Biochemist: Which surface of this alphaproteobacterial metal-binding protein does our minibinder cover?

The target is MLAIGFAALSPLASLPARAAAIRGTAYKAPGCNCCDLWADHMREAGFDIRMFEDTDLAVRKIRHGITSDLASCHTALIDGYVVEGHVPAKFVRRLLSERPEGVAGISVPGMPVGTPGMPGPKAGPVDVLAFGNGRPKVYATF

The starting binder is EREFDLNGITDKELEEAFEYFKEKNGGDAEKALSALSKLLYKQFPKDFKEYPEVILAFYDRFVRQ

Co-folded model of the target and the binder:
């Protein structure tokens, strides 16, 4: 008597497809811990951020058109855009979705308390500035 | 090699150091800024995160124009 066995097919085909993480490269002044915390915020939002120390960071900012009124402690390059400083991930995602003409990047100047990577309560509204063609413009306020 | 010694971080001292490094580097402003950055990290190592902003403010006022 031959026993008829049923081959069981594995249900592994039901695993969700993952979108590729958007890769970014970020450059910080040596010893900047708040920059690393910002990178963690971005990773939690699904970005793959690689952080590097750069003793030539001022020259890098000049090459990307970052003036002193736009500057922060780190400069990131994400999918063809410059992201300067402690920008919330939602505005980076909006930038990549909209891809506005004439914009090279967005910036949160300085290191305002209460922005991603800067623990503590915000002192007030914080502007995200778009730059690249002409004067910087408010892109968002949070 | 001869070191440029800064008494502090003032616009006059930054301009003098920048012009010194620019002359040493054939007029290359980016090489001069790189040398200035190295000098600041060497002489004032505890203030690392402020140097890009200091150099940019100097550049915007005295070089970019």
């Amino acid at each position: 008597m031959l026993a008829i066995g049923f081959a069981a097919l594995s249900p592994l085909a039901s695993l969700p497809a993952r979108a590729a993480a958007i890769r970014g490269t970020a450059y910080k002044a040596p010893g900047c811990n708040c920059c690393d915390l910002w990178a963690d915020h971005m990773r939690e939002a699904g970005f793959d951020i690689r952080m590097f120390e750069d003793t030539d960071l001022a020259v890098r900012k000049i090459r990307h058109g970052i003036t002193s009124d736009l500057a922060s402690c780190h400069t990131a390059l994400i999918d063809g855009y410059v992201v300067e400083g402690h920008v919330p991930a939602k505005f980076v995602r909006r930038l990549l979705s909209e891809r506005p003409e004439g914009v090279a990047g967005i910036s949160v100047p300085g290191m305002p308390v209460g922005t991603p990577g800067m623990p503590g309560p915000k002192a007030g509204p914080v502007d995200v500035l778009a730059f690249g063609n002409g004067r910087p413009k408010v892109y968002a306020t949070f | 090699e001869r070191e440029f010694d800064l008494n502090g971080i003032t616009d006059k001292e930054l301009e003098e150091a920048f012009e010194y490094f620019k002359e040493k580097n054939g007029g290359d402003a980016e090489k001069a800024l790189s040398a200035l950055s190295k000098l600041l990290y060497k002489q004032f190592p505890k203030d690392f995160k402020e140097y890009p902003e200091v150099i940019l403010a100097f550049y915007d006022r005295f070089v970019r124009q």

Structural biologist: The binder's second and third helices cover the target's stretch from T55 to S68, part helix and part loop, and a neighbouring loop around P30. Every structure and binding verdict here is computed rather than measured. We compare each mutant with the reference, the best design so far, initially the starting one.

Biochemist: Binder P52 rests against the target's A29 and L57, while D60 touches its T67 and hydrogen-bonds to its S68. Is P52→E/D60→E predicted to out-bind the reference?

Structural biologist: No, it is predicted to fall short, with no dependable pose. A charge beside nonpolar side chains may be costly, though either edit could be responsible.

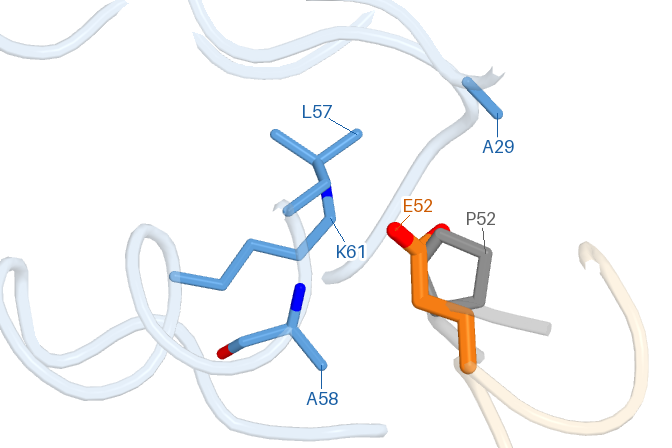
P52→E near target A29, L57, A58 and K61, with the old side chain gray, the new one orange and target residues blue. Here and below, any dashes link polar atoms that lie close in one sampled model; a bond that most other predictions lack is treated as absent in the text.

Biochemist: Binder L56 sits against target K61, I62 and S68, A57 grazes S68, and Y59 meets I62. Does L56→K/A57→G/Y59→F damage the interface?

Structural biologist: Yes, predicted binding suffers badly, and the placement becomes uncertain. Lysine may bring unwelcome charge near the target's K61, and glycine could loosen the helix.

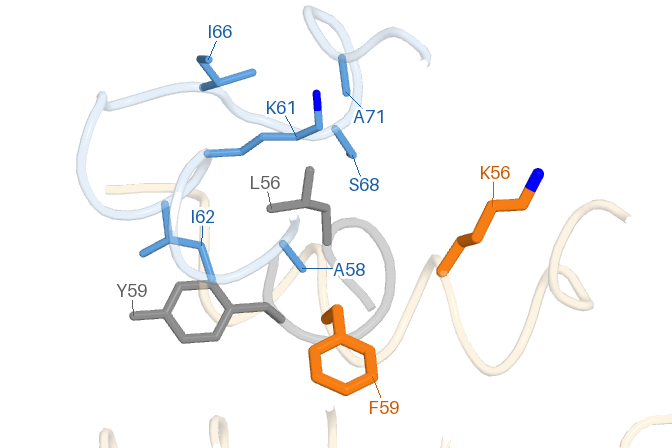
L56→K/Y59→F overlaid on the earlier design's pose, near target K61, I62 and S68.

Biochemist: Is K12→E/K49→M/D60→E predicted to bind better or worse? Binder K12 has no lasting target contact, K49 just brushes target A29 and P30, and D60 bonds to target S68.

Structural biologist: Far better, by prediction, so it becomes the reference. M49 packs against the target's C32 and M111. E60 keeps the hydrogen bonds and lies more snugly against S68, while E12 stays clear. Methionine plausibly suits that nonpolar patch better than lysine, but the edits share the credit.

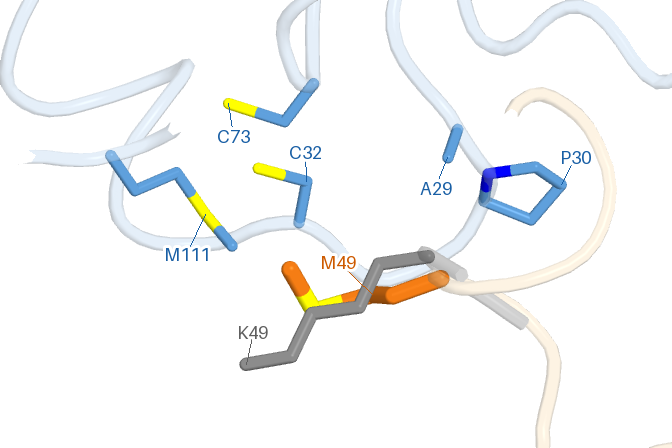
K49→M near target A29, P30, C32, C73 and M111.

Biochemist: Binder E30 touches target V59 and forms a salt bridge with R63, and E60 holds the target's T67 and S68. How should E30→D/E60→Q rank?

Structural biologist: Far below the reference in predicted binding, without a reliable pose. Aspartate may reach the arginine poorly, and neutral glutamine accepts hydrogen bonds less strongly than a carboxylate.

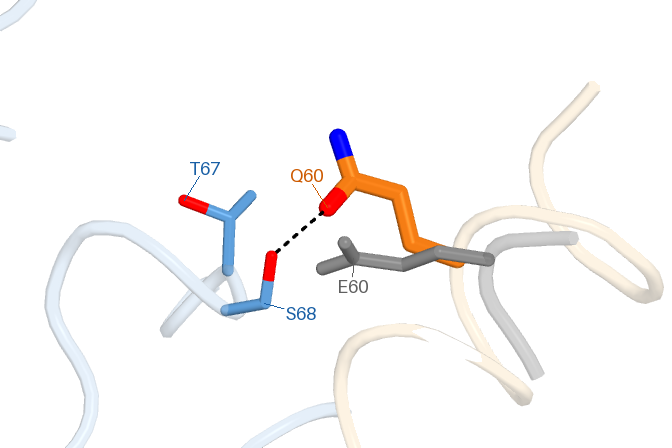
E60→Q beside target T67 and S68.

Biochemist: What's the outcome of S37→T/F48→Y/P52→R? Binder S37 hydrogen-bonds to target T55's backbone, F48 covers target P30 and G31, and P52 meets target A29, L57 and A58.

Structural biologist: A large predicted reduction, with no convincing arrangement. Arginine and tyrosine's hydroxyl both add polarity against a mostly nonpolar surface, which may explain it.

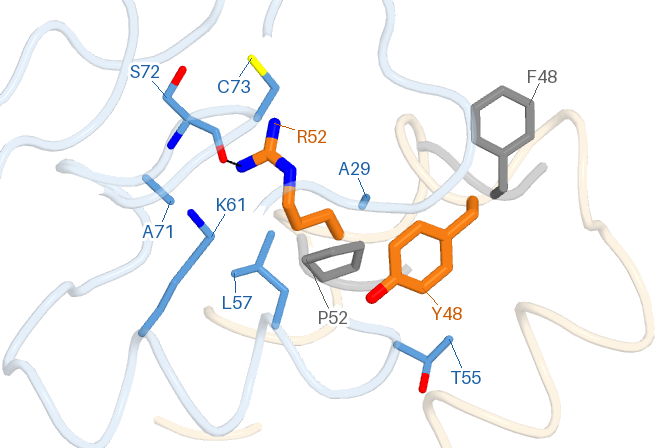
P52→R/F48→Y near target A29, T55, L57 and K61.

Biochemist: Neither N7, in a binder loop, nor V54, in its third helix, steadily touches the target. Can N7→K/V54→I beat the reference?

Structural biologist: Yes, the predictions say it can, and we keep both edits. Neither new residue engages the target, so contacts don't explain the gain.

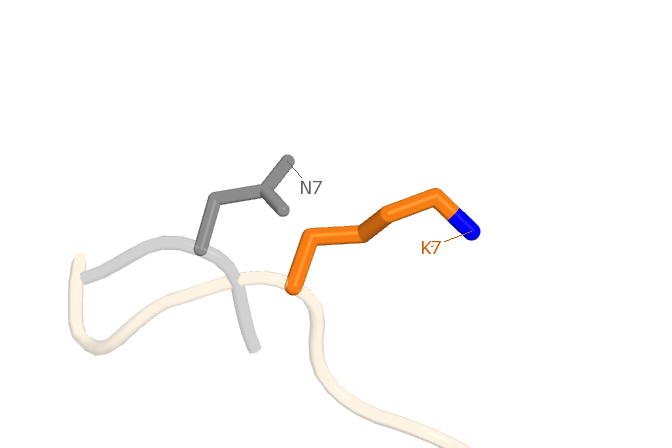
N7→K, with no target residue close enough to draw.

Biochemist: Binder F48 lies on target P30, M49 on target C32 and M111, and P52 on target A29, L57 and A58. Does F48→Y/M49→A/P52→Y harm the interface?

Structural biologist: Yes, binding is expected to suffer greatly, and no clear pose emerges. Alanine probably gives up methionine's packing, while the tyrosines may crowd the site.

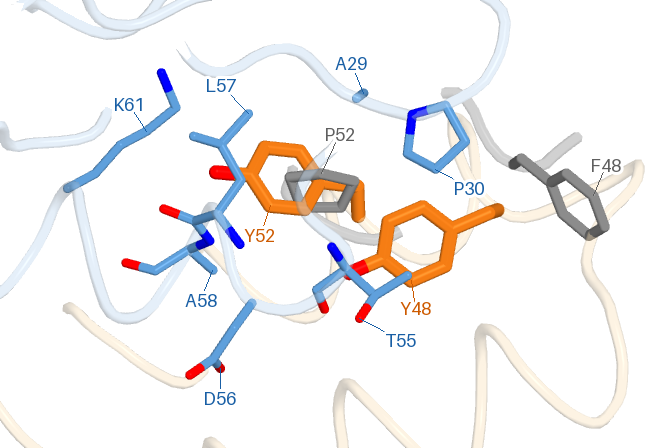
P52→Y/F48→Y overlaid on the earlier design's pose, near target A29, P30, L57 and A58.

Biochemist: Would E15→M/F44→S/Y51→H/P52→L be expected to bind better or worse? Of these binder residues, only P52 consistently touches the target, at A29, L57 and A58.

Structural biologist: Better, as modelled, making it the new reference. L52 meets the target's L57, A58 and K61, and the other new residues stay clear. Binder F48 gains target A29, T55 and L57, although M49 leaves target C32 and E60 sits less closely against S68. Leucine may fill this spot better, but it isn't tested alone.

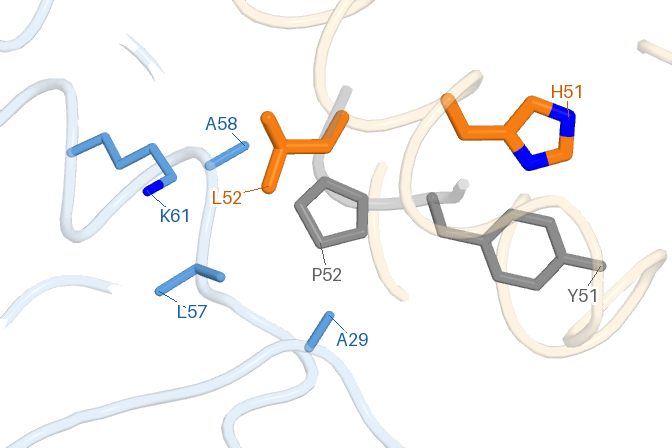
P52→L/Y51→H near target A29, L57, A58 and K61.

Biochemist: Binder S34 hydrogen-bonds to target D56 and E60 to target S68. S37 now only skims the target's T55, D56 and A58, and R64 its T67. Where does S34→P/S37→I/E60→R/R64→D rank?

Structural biologist: Far below the reference, with the prediction settling on no firm pose. Proline may distort the second helix, and arginine cannot accept hydrogen bonds as glutamate does.

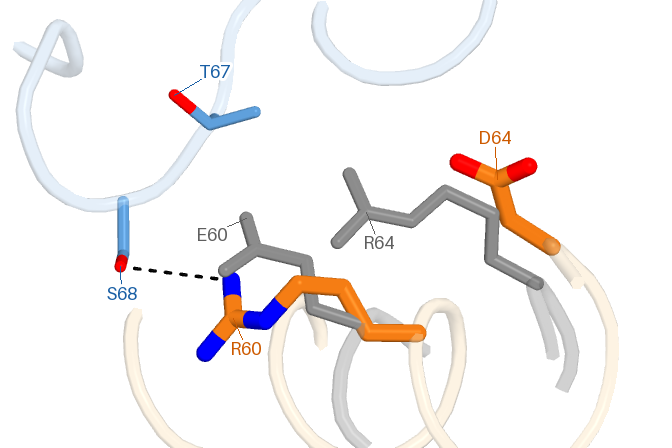
E60→R/R64→D beside target T67 and S68.

Biochemist: What comes of I9→L/D11→L/E50→K/L52→F? Binder L52 contacts target L57, A58 and K61, while the others have no regular partner there.

Structural biologist: A steep drop in predicted binding. The binder shifts, with F52 against the target's A58, K61, I66, T67 and A71 and the other new residues still clear. Binder F48 trades target P30 and T55 for C73, and E30 loses target V59. The ring may be too bulky for the original seat.

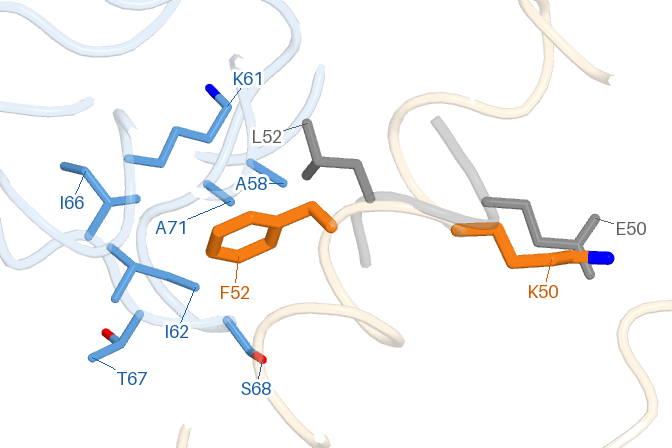
L52→F/E50→K near target A58, K61, I66, T67 and A71.

Biochemist: Binder L56 nestles among target A58, K61, I62 and S68, and R64 grazes target T67. Is L56→G/R64→L expected to out-bind the reference?

Structural biologist: No, it is predicted to fall far short, and its position is unresolved. Glycine removes a central nonpolar side chain and favors helices poorly, making it the likelier cause.

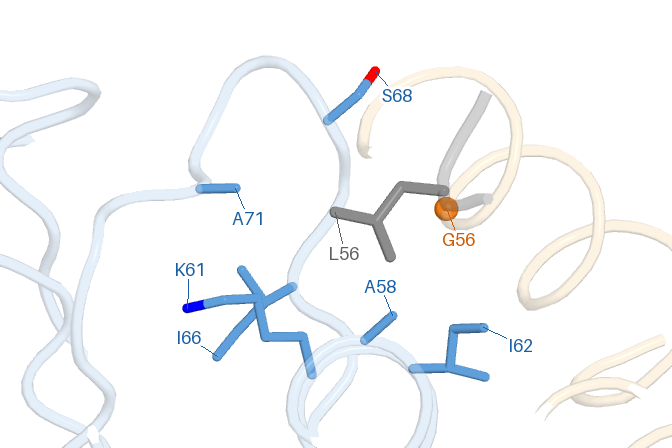
L56→G overlaid on the earlier design's pose, near target A58, K61, I62 and S68.

Biochemist: Binder M49 now touches target A29 and C73, L52 meets target L57, A58 and K61, and I55 shares A58. Is M49→Y/L52→F/I55→F damaging?

Structural biologist: Yes, severely in the predictions, which yield no trustworthy pose. Rigid aromatic rings may not fit where slimmer side chains do.

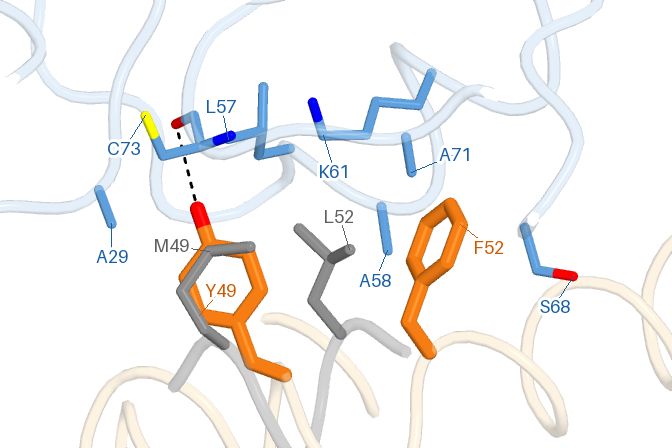
L52→F/M49→Y near target A29, L57, A58, K61 and C73.

Biochemist: Is K42→R/M49→A/E60→D/R61→D predicted to bind better or worse? Binder M49 covers target A29 and C73, E60 holds target T67 and S68, and K42 and R61 have no steady contact.

Structural biologist: Worse, by prediction. A49 loses touch with the target, and R42 and D61 stay clear. D60 keeps its hydrogen bonds but lies near the target's like-charged D69. Binder L33 gains target A58, V59 and I62, while I55 loses A58. Lost packing and charge repulsion could both contribute.

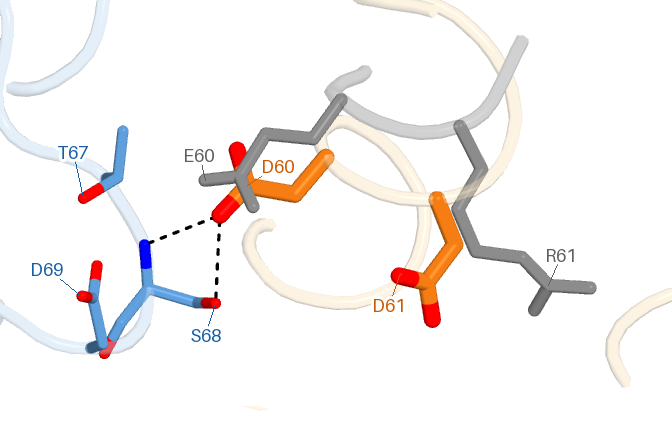
E60→D/R61→D near target T67, S68 and D69.

Biochemist: How should M15→E/M49→K/L52→P/E60→D rank? Binder M15 is off the interface, M49 meets target A29 and C73, L52 target L57, A58 and K61, and E60 target T67 and S68.

Structural biologist: Far below the reference in computed binding. These edits restore starting residues. E15 stays clear, K49 hydrogen-bonds to target G31's backbone, and P52 moves to target S72, C73 and M111. D60 keeps target S68 but loses T67, and F48 leaves target A29, P30 and T55. The new hydrogen bond apparently cannot offset the disrupted packing.

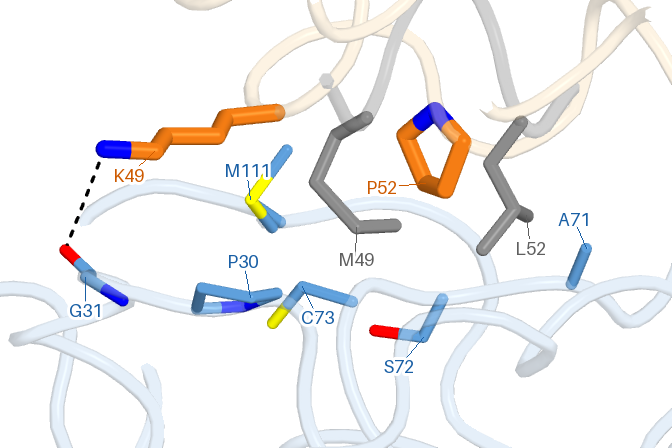
L52→P/M49→K near target P30, G31, S72, C73 and M111, with the old binder overlaid on the new pose.

Biochemist: Binder S34 hydrogen-bonds to target D56, and Y41 lies against target P30 and T55. What's the result of S34→Y/Y41→F?

Structural biologist: A large predicted loss. F41 keeps both partners, but Y34 gives up the hydrogen bond and leans on target V59. Binder E30, M49 and L52 lose target V59, A29 and L57, respectively. Bulk at 34 seems the likelier problem, though tyrosine 41's hydroxyl could matter too.

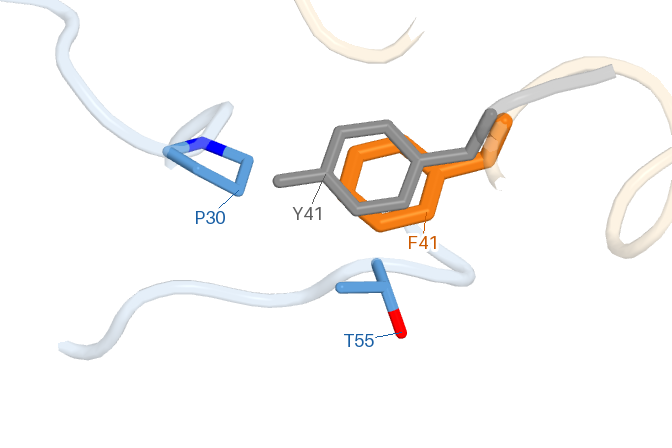
Y41→F beside target P30 and T55.

Biochemist: Can M49→S/R64→K outdo the reference? Binder M49 contacts target A29 and C73, and R64 only brushes target T67.

Structural biologist: No, it is expected to bind less well. K64 brushes the same residue, whereas S49 has no lasting contact. Since the other edit is conservative, this suggests methionine's nonpolar reach matters.

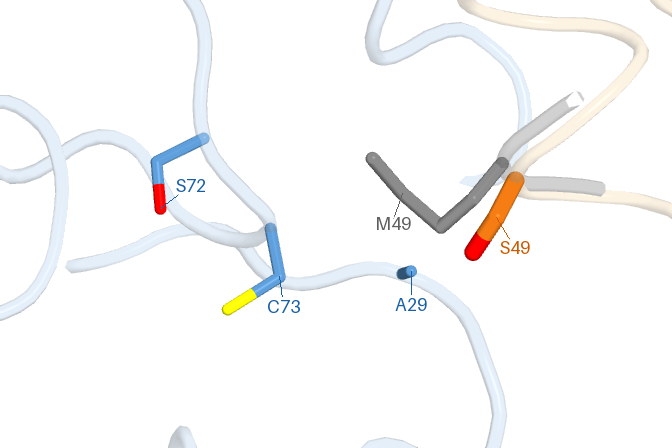
M49→S near target A29, S72 and C73.

Biochemist: Binder S34 bonds to target D56, S37 skims target T55, D56 and A58, and E60 holds target T67 and S68. Does S34→R/S37→E/E60→D hurt the interface?

Structural biologist: Yes, predicted binding suffers heavily. R34 forms a salt bridge with target D56 but approaches the like-charged R63. E37 hydrogen-bonds to the backbone of target L57 and A58, and D60 keeps the old contacts. However, binder Y41 loses target T55, and F48 loses P30 and T55. The longer side chains may dislodge that packing, outweighing their new bonds.

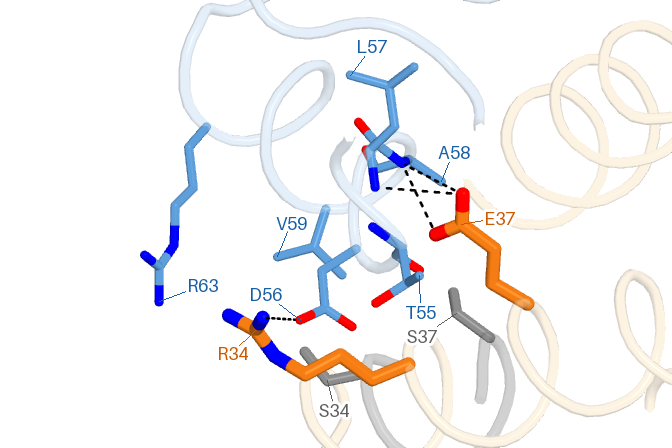
S37→E/S34→R near target D56, L57, A58, V59 and R63.

Biochemist: Which design comes out best overall?

Structural biologist: The one combining K12→E/K49→M/D60→E, N7→K/V54→I and E15→M/F44→S/Y51→H/P52→L. It is predicted to bind far better than the start, with a confidently modelled interface.

Its sequence is EREFDLKGITDEELMEAFEYFKEKNGGDAEKALSALSKLLYKQSPKDFMEHLEIILAFYERFVRQ

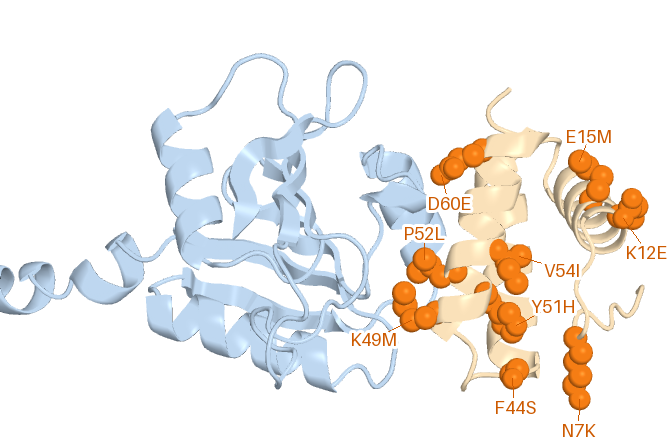
The final complex, with the target pale blue, the binder pale orange and side chains that differ from the start as orange spheres.

Biochemist: So what does this target want from a binder?

Structural biologist: The predictions favor a well-fitted nonpolar face. Binder F48 and M49 cover the target's loop around A29, with methionine reaching C73. Medium-sized aliphatic residues, L52, I55 and L56, suit the target's helix from L57 to I62, flanked by binder Y41 on target P30 and T55 and Y59 on target I62. Around that face, the predictions favor glutamate at 30 for target R63, a small hydrogen-bonding serine at 34 for target D56, and an acid at 60, probably glutamate, for target S68.

They disfavor charges or aromatic rings at 52, lysine or glycine at 56, small or charged residues at 49, bulk at 34 and 37, and losing the acid at 60. Every mutant combines edits, so these preferences are inferences, and extra contacts need not improve predicted binding when existing packing is lost.